Editing a nanobody against a cupin from Pseudomonadota

The target is a cupin from Pseudomonadota, possibly one domain of a larger protein: MNDPTNRTLAPLDTFHLNPAELVVETVRAVEGVVQQGQLSVQVLMVTEELVMLKVWRKKGLIDPSHVHQDHESVATLISGRMRNRIGDEEFVSEAGSVWRHSPGVVHSSEALEDCVQIEVKTPARKTWA

The starting nanobody, numbered sequentially along the chain like the target: QVQLVESGGGLVQAGGSLRLSCAASGYTDGIINVGWFRQAPGKEREGVAAMYIRTGSTLYADSVKGRFTISRDKGKNTVYLQMDSLKPEDTATYYCAALYYDEKGFPDEQWGQGTQVTVSS

Predicted complex (target, then binder):
Amino acid sequence: MNDPTNRTLAPLDTFHLNPAELVVETVRAVEGVVQQGQLSVQVLMVTEELVMLKVWRKKGLIDPSHVHQDHESVATLISGRMRNRIGDEEFVSEAGSVWRHSPGVVHSSEALEDCVQIEVKTPARKTWA
Amino acid sequence: QVQLVESGGGLVQAGGSLRLSCAASGYTDGIINVGWFRQAPGKEREGVAAMYIRTGSTLYADSVKGRFTISRDKGKNTVYLQMDSLKPEDTATYYCAALYYDEKGFPDEQWGQGTQVTVSS
Repeated sequence: MNDPTNRTLAPLDTFHLNPAELVVETVRAVEGVVQQGQLSVQVLMVTEELVMLKVWRKKGLIDPSHVHQDHESVATLISGRMRNRIGDEEFVSEAGSVWRHSPGVVHSSEALEDCVQIEVKTPARKTWA
Repeated sequence: QVQLVESGGGLVQAGGSLRLSCAASGYTDGIINVGWFRQAPGKEREGVAAMYIRTGSTLYADSVKGRFTISRDKGKNTVYLQMDSLKPEDTATYYCAALYYDEKGFPDEQWGQGTQVTVSS
């Protein structure tokens, strides 16, 4: 169940957790841009500055071009293959690939296989709904 | 794959009650949550209630808090929505949906066919 108006992420007060009981959300939109396919996220850790996510991208998911003016993120692909476009660069990510999204840089992607990725972003609030 | 079947809809007077059922079958071991959604004619589909299966935690839309209760049987293959103090604005097609990990550990969604609830004044 999504609440598209609630972007707040409260910092966790534990140093450690196991993700078995953590919420998994289906994502409809990122920064107001509707996703084309199935995208799911799990918030793994939240601090005052950072949020760490596990992200699942179903084969065929298109994350259309969008930009975050006030966020930065870094990500690594755990499994799968995806095509990324970041600024003017396009490349295929595979397991072990890393990338970043800087503020103001337009980006998009397409899942070529089912993908699992870890992402860390700042500030600690949702860019998805 | 998971299959979901809703039942229990019908016509009821304002102030009345109904209980919806969502029976899950097939590959049910990976169910993360089961939720109820509704869509009235000319309106967007909205979430109503959800339950996380491993913890039993529940979530409700503000418009139904205190009136609707989501629950499950001990087998955890059937989820219910008890709807009390029904109002005409609760009239909608009600759907259950499950988010589940498939056999490869990947989240996927499954939706039921929907059941009609009509609340008359």

Every structure and binding outcome described here is computed, and none is measured.

The first template, the design being edited, is the starting nanobody, which has no reliable pose from which to read contacts. Can I order glutamate 109 to tryptophan, in CDR3, without worrying about losing binding? No, predicted binding drops. The variant has no reliable pose either, so contacts cannot explain the difference. The template stays.

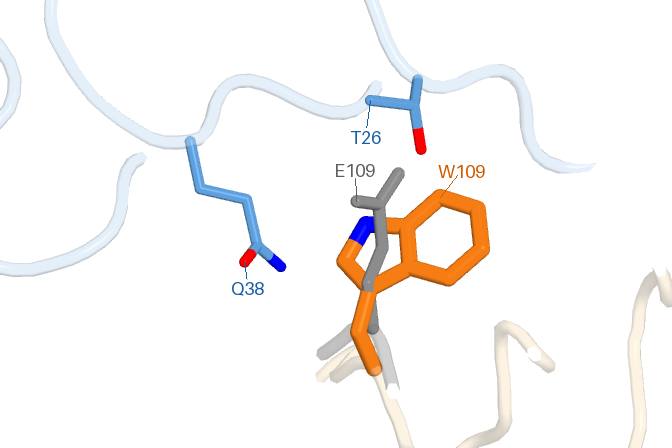
Glutamate 109 to tryptophan near target Thr26 and Gln38, with the old side chain gray, the new one orange and target residues blue. Throughout, dashed lines are the polar contacts of just the one model drawn; some don't hold up in repeat predictions, and the text doesn't count them.

Is the variant with arginine 54 to leucine in CDR2 and tyrosine 101 to tryptophan in CDR3, neither with known contacts, a weaker or stronger partner for the target? Stronger, the prediction suggests. A credible pose appears, with Leu54 against target Glu21 and Trp101 against target Val24 and Trp56. The larger ring plausibly suits that nonpolar patch, though neither edit can be credited alone. This variant becomes the template.

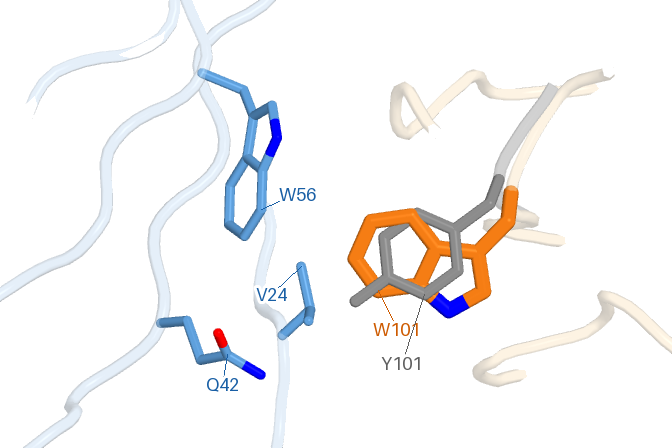
Tyrosine 101 to tryptophan, with target Val24, Gln42 and Trp56.

In CDR3, Asp102 grazes target Lys58 and Glu109 forms a salt bridge with target Arg28. Would aspartate 102 to tryptophan with glutamate 109 to leucine tighten or loosen the grip? Loosen it sharply, in the prediction. No dependable pose remains, perhaps because two negative charges near positive target residues give way to nonpolar groups. Neither edit is kept.

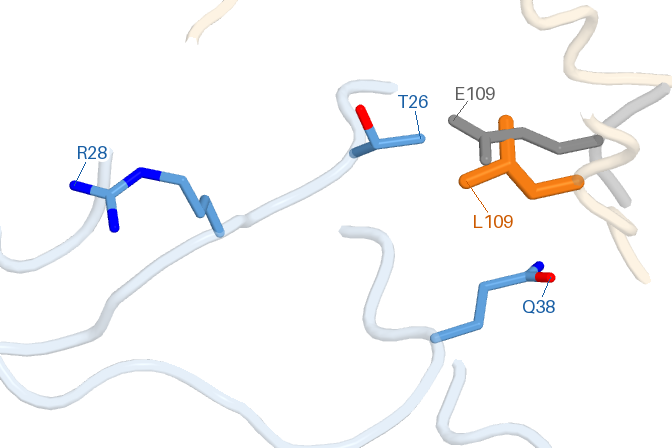
Glutamate 109 to leucine, with target Thr26, Arg28 and Gln38.

Asn33 in CDR1 brushes target Val24, while Pro107 in CDR3 rests on target Ser40 and Trp56 and hydrogen-bonds through its backbone to target Gln38. Is asparagine 33 to aspartate with proline 107 to serine tolerated without loss of affinity? No, much predicted affinity is lost, and the pose becomes uncertain. Aspartate puts a charge near a nonpolar residue, and serine gives up proline's rigidity and packing surface. Either could be responsible, and both are dropped.

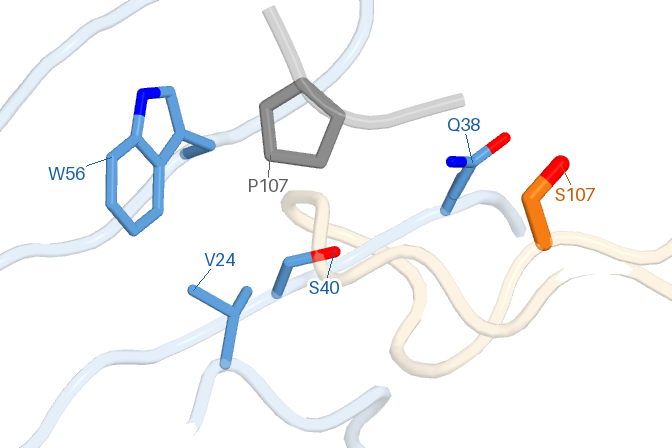
Proline 107 to serine, laid onto the template's pose, with target Val24, Gln38, Ser40 and Trp56.

What is the expected binding outcome of glutamate 109 to tryptophan on this template, where Glu109 pairs with target Arg28? Probably diminished binding. The variant cannot be placed with confidence, and losing the salt bridge is a likely reason. The template is unchanged.

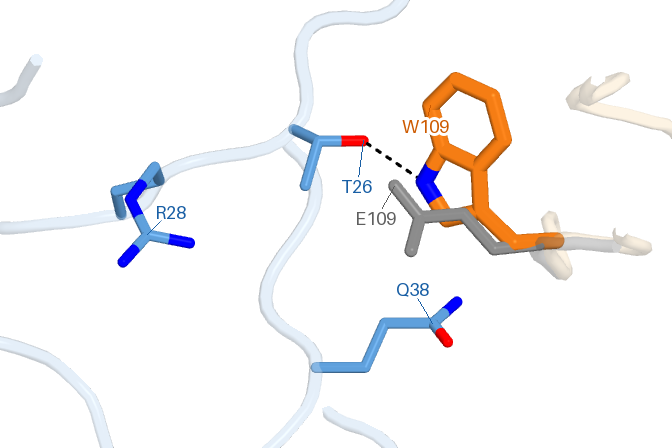
Glutamate 109 to tryptophan, with target Thr26, Arg28 and Gln38.

In CDR2, Tyr52 lies against target Val23 and Thr55 has no consistent partner. Can I order tyrosine 52 to alanine with threonine 55 to lysine without worrying about losing binding? Yes, binding is predicted to improve. Ala52 still meets Val23, and Lys55 lies along target Glu21 and forms a salt bridge with it.

The pose also shifts. Binder Asn33 gains contact with target Val23 and a hydrogen bond to the target Val24 backbone, and binder Pro107 reaches Val24. Binder Trp101 leaves Val24, Phe106 leaves target Arg57, and Pro107 loses its bond to target Gln38. Less bulk and a complementary charge may together allow a better seating. Both edits enter the template.

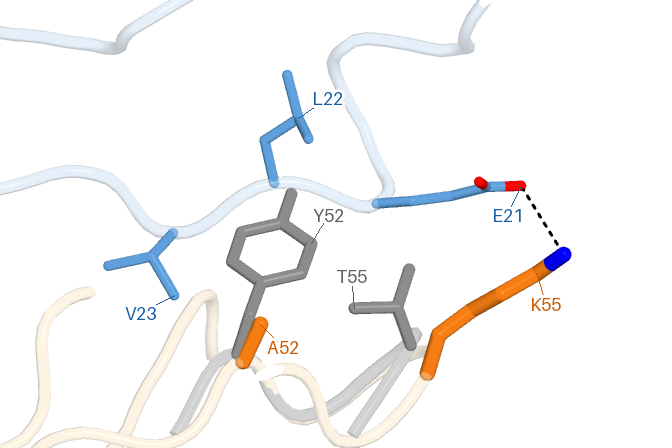
Tyrosine 52 to alanine and threonine 55 to lysine, with the old binder laid onto the new pose, beside target Glu21, Leu22 and Val23.

Ala52 contacts target Val23, and Leu54 contacts target Glu21. Is the variant with alanine 52 to glycine and leucine 54 to valine a weaker or stronger partner? Weaker, by prediction, and without a trustworthy pose. Both edits trim carbon from contacting side chains, and glycine may also make CDR2 floppier. The template stays.

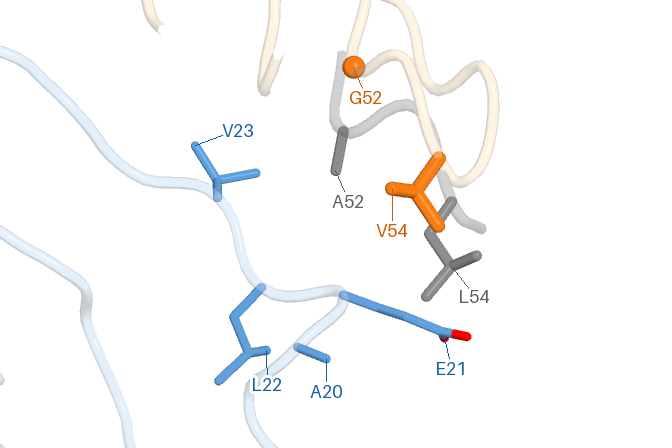
Alanine 52 to glycine and leucine 54 to valine, with target Ala20, Glu21, Leu22 and Val23.

Asn33 touches target Val23 and bonds to the target Val24 backbone, while Pro107 nestles among target Val24, Ser40 and Trp56. Would asparagine 33 to tyrosine with proline 107 to leucine tighten or loosen the grip? The modelled grip loosens greatly, leaving no clear pose. Tyrosine probably cannot reproduce the short amide's hydrogen bond, and leucine frees a backbone that proline restrains. Both are discarded, their separate effects unknown.

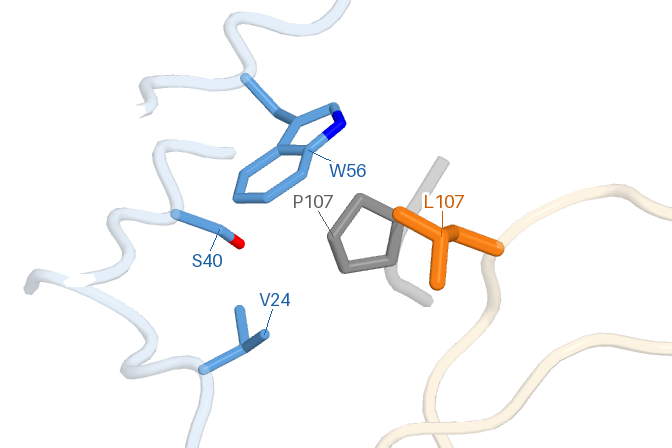
Proline 107 to leucine, laid onto the template's pose, with target Val24, Ser40 and Trp56.

In CDR3, Leu99 sits against target Val24 and Gly105 skims target Trp56. Is leucine 99 to phenylalanine with glycine 105 to phenylalanine tolerated without loss of affinity? No, computed affinity falls steeply and the pose is no longer credible. The rings may crowd the interface, or the loop may need glycine's flexibility. The template keeps its residues.

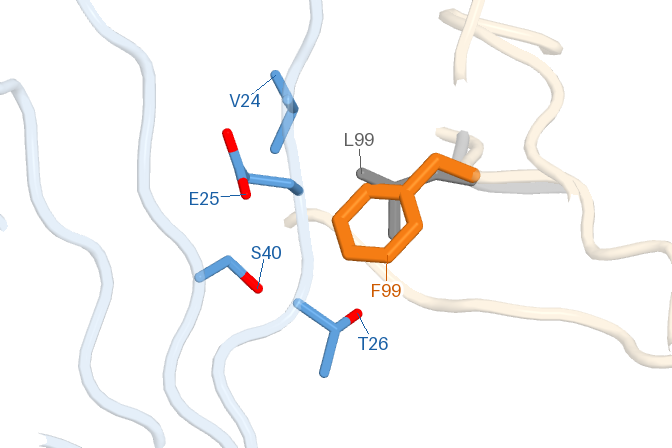
Leucine 99 to phenylalanine, with target Val24, Glu25, Thr26 and Ser40.

What is the expected binding outcome of leucine 59 to isoleucine, at a CDR2 position touching target Val23 and Glu25? Probably unchanged binding. Ile59 meets the same two residues, suggesting that either branching pattern supplies enough nonpolar surface. The template retains leucine.

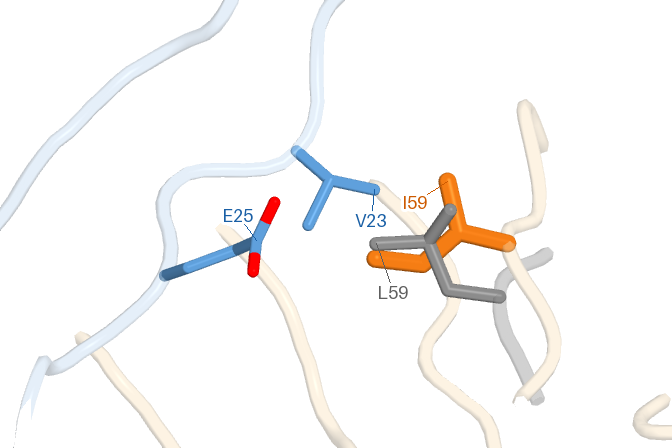
Leucine 59 to isoleucine, with target Val23 and Glu25.

Asn33 holds target Val23 and the Val24 backbone, and Phe106 in CDR3 covers target Trp56, Asp114, Cys115 and Val116. Can I order asparagine 33 to leucine with phenylalanine 106 to tryptophan without worrying about losing binding? No, predicted binding drops a long way, with no convincing pose. Leucine's side chain cannot hydrogen-bond, which may be explanation enough, so the pair says little about Trp106. Neither edit carries forward.

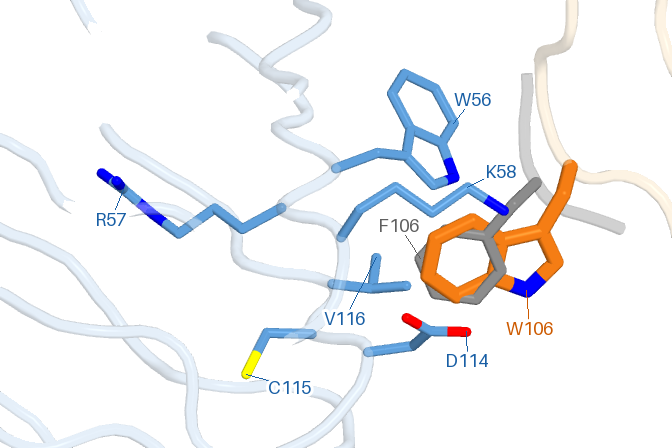
Phenylalanine 106 to tryptophan, with target Trp56, Arg57, Lys58, Asp114, Cys115 and Val116.

Is the phenylalanine 106 to leucine variant, which replaces the ring lying on target Trp56, Asp114, Cys115 and Val116, a weaker or stronger partner? Apparently neither, as modelled. Leu106 keeps only Asp114 and adds target Lys58. Meanwhile binder Asp108 forms a salt bridge with Lys58, and binder Ser57 bonds to the target Glu21 backbone, which may offset the lost packing. Phe106 stays in the template.

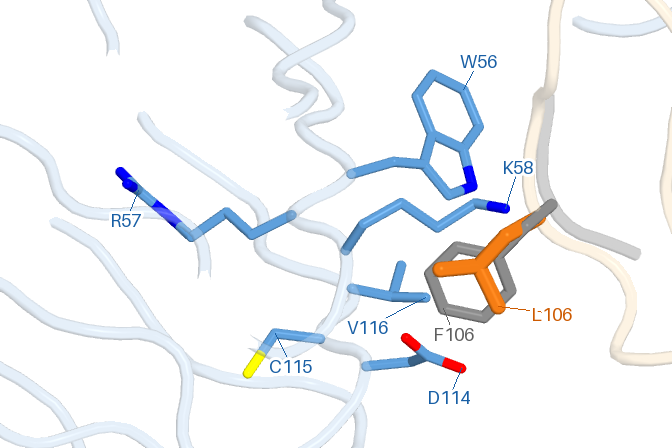
Phenylalanine 106 to leucine, with target Trp56, Arg57, Lys58, Asp114, Cys115 and Val116.

Ile32 in CDR1 leans on target Val24. Would isoleucine 32 to leucine tighten or loosen the grip? The prediction is that it loosens, and the pose becomes doubtful. The side chains are the same size, so isoleucine's branch close to the backbone may matter for the fit or the loop's shape. Ile32 remains.

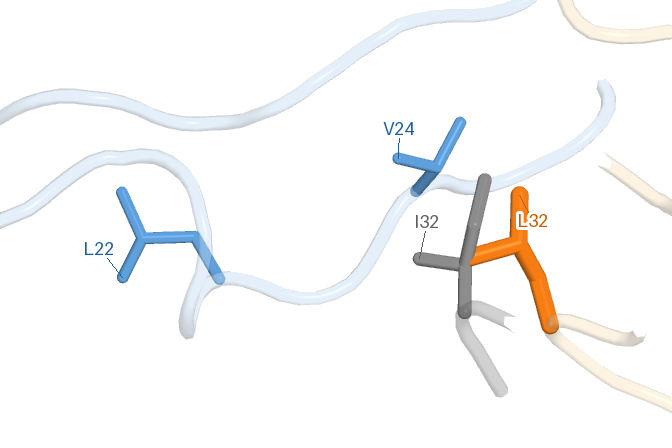
Isoleucine 32 to leucine, with target Leu22 and Val24.

Leu54 touches target Glu21, and Lys104 in CDR3 forms a salt bridge with target Asp114. Is leucine 54 to tyrosine with lysine 104 to aspartate tolerated without loss of affinity? Yes, predicted affinity is about unchanged. Tyr54 spans target Ala20 and Glu21, Asp104 has no lasting partner, and binder Phe106 regains target Arg57. Either the salt bridge matters little or the added packing makes up for it. The template stays.

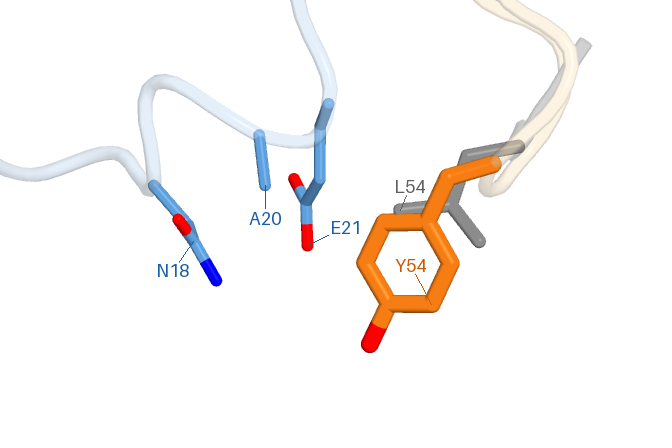
Leucine 54 to tyrosine, with target Asn18, Ala20 and Glu21.

Asn33 contacts target Val23 and the Val24 backbone, and Trp101 lies against target Trp56. What is the expected binding outcome of asparagine 33 to tryptophan with tryptophan 101 to phenylalanine? Probably much diminished binding, with no reliable pose. Position 33 again loses its amide, while the smaller ring at 101 may cover Trp56 less well. Both edits are set aside.

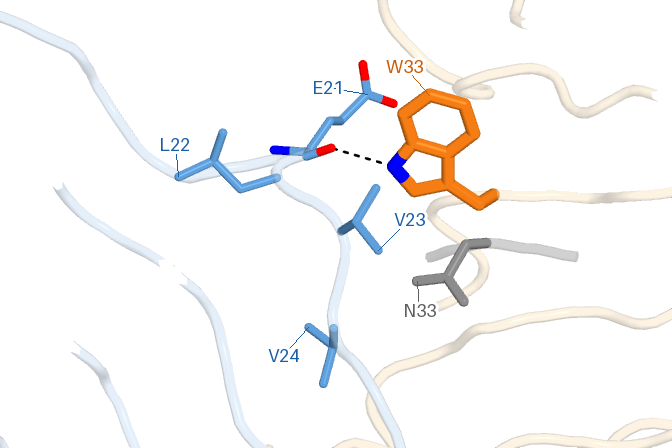
Asparagine 33 to tryptophan, with target Glu21, Leu22, Val23 and Val24.

In the current template, Glu109 only grazes target Thr26 and Gln38. Can I order glutamate 109 to tryptophan here without worrying about losing binding? Yes, modelled binding improves. Trp109 lightly touches target Val24 and Thr26, and binder Ser57 bonds to the target Glu21 backbone, while binder Ile32 loses target Val24 and binder Asn33 and Ala52 lose target Val23. These contacts hardly explain the gain. The edit may cost less than before because Glu109 no longer has a salt bridge to surrender. This variant becomes the template.

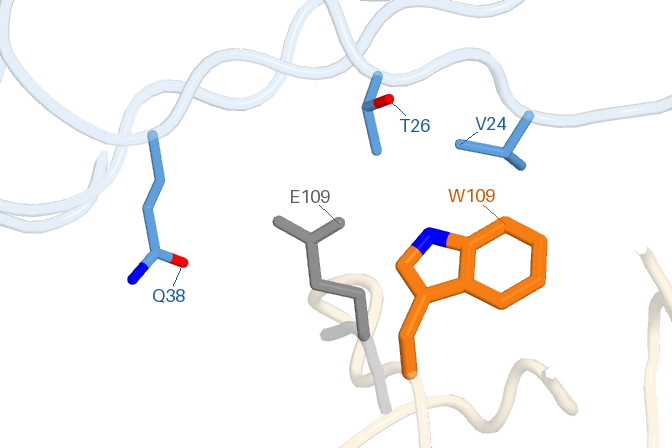
Glutamate 109 to tryptophan, with target Val24, Thr26 and Gln38.

Asn33 now hydrogen-bonds to the backbone of both target Leu22 and Val24. Is the asparagine 33 to leucine variant a weaker or stronger partner? Far weaker, according to the prediction, and no dependable pose survives. Leucine is similar in size but nonpolar, so this lone edit points to the amide's hydrogen bonds as what matters. That fits every earlier replacement here, including aspartate, which lacks the amide's donor group. Asn33 stays.

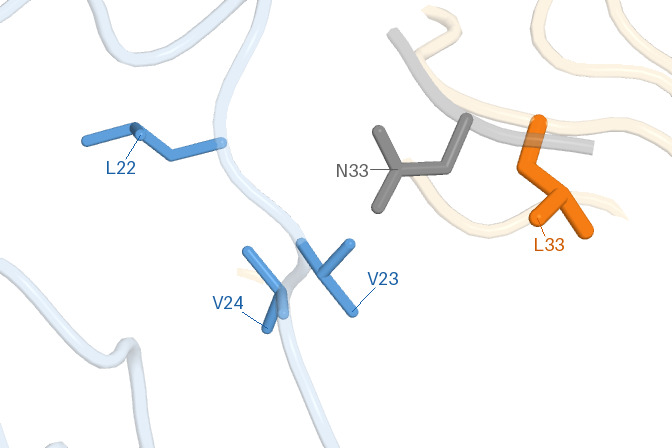
Asparagine 33 to leucine, with target Leu22, Val23 and Val24.

Leu99 presses against target Val24. Would leucine 99 to alanine tighten or loosen the grip? Tighten it, in the prediction. Ala99 makes only faint contact with Val24, but binder Ile32 returns to that residue, Asn33 returns to target Val23, and Pro107 gains target Ser40. Less bulk probably lets these neighbours settle closer, consistent with the poor showing of the variant containing Phe99. The edit is kept.

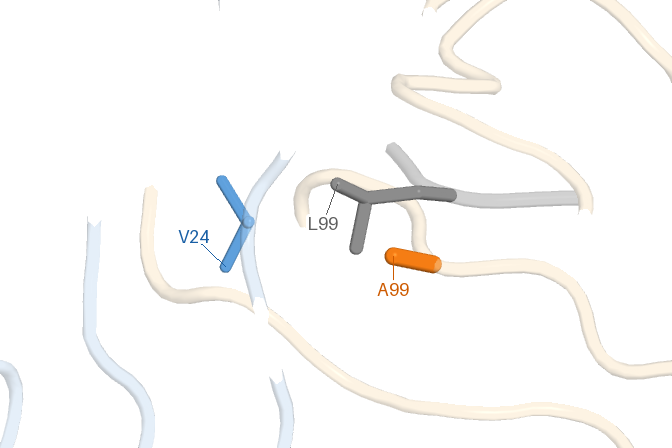
Leucine 99 to alanine, with target Val24.

Which design is best overall? This last variant, with Ala52, Leu54, Lys55, Ala99, Trp101 and Trp109, has a confidently modelled interface and is predicted to bind far better than the starting nanobody: QVQLVESGGGLVQAGGSLRLSCAASGYTDGIINVGWFRQAPGKEREGVAAMAILKGSTLYADSVKGRFTISRDKGKNTVYLQMDSLKPEDTATYYCAAAYWDEKGFPDWQWGQGTQVTVSS

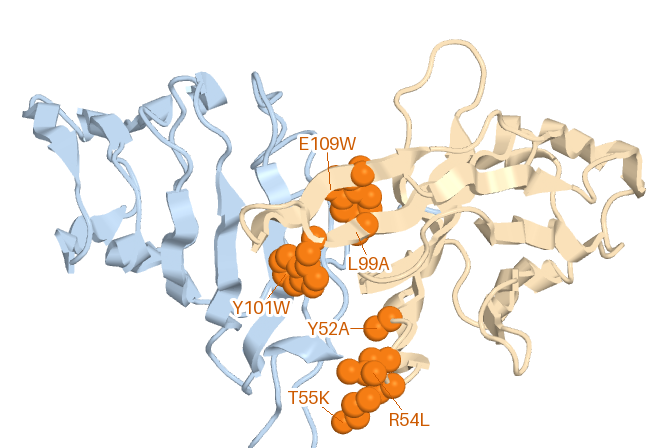
The final complex, with the target pale blue, the binder pale orange and side chains that differ from the start as orange spheres.

What does this target want from a binder? The predictions favor a close fit along target Glu21 to Thr26. Binder Asn33 bonds to the backbone there, Ile32 meets target Val24, and small residues at 52 and 99 appear to leave room. Leu54 and the positive Lys55 engage target Glu21, and leucine or isoleucine serves at 59. Trp109, helpful only after the pose shifts, ends up against target Val24, Glu25 and Thr26 and hydrogen-bonds to target Ser40.

The predictions also favor nonpolar cover for target Trp56, supplied by binder Trp101, Phe106 and Pro107, though leucine is tolerated at 106. Around these patches, binder Glu44, Asp102 and Lys104 pair with target Arg28, Lys58 and Asp114 respectively, although none is shown to be essential.

Above all, the predictions argue against replacing Asn33, and they also disfavor leucine at 32. On the weaker evidence of paired edits, they advise against replacing Pro107, adding rings at 99 and 105, trimming 52 and 54 together, or making both 102 and 109 nonpolar.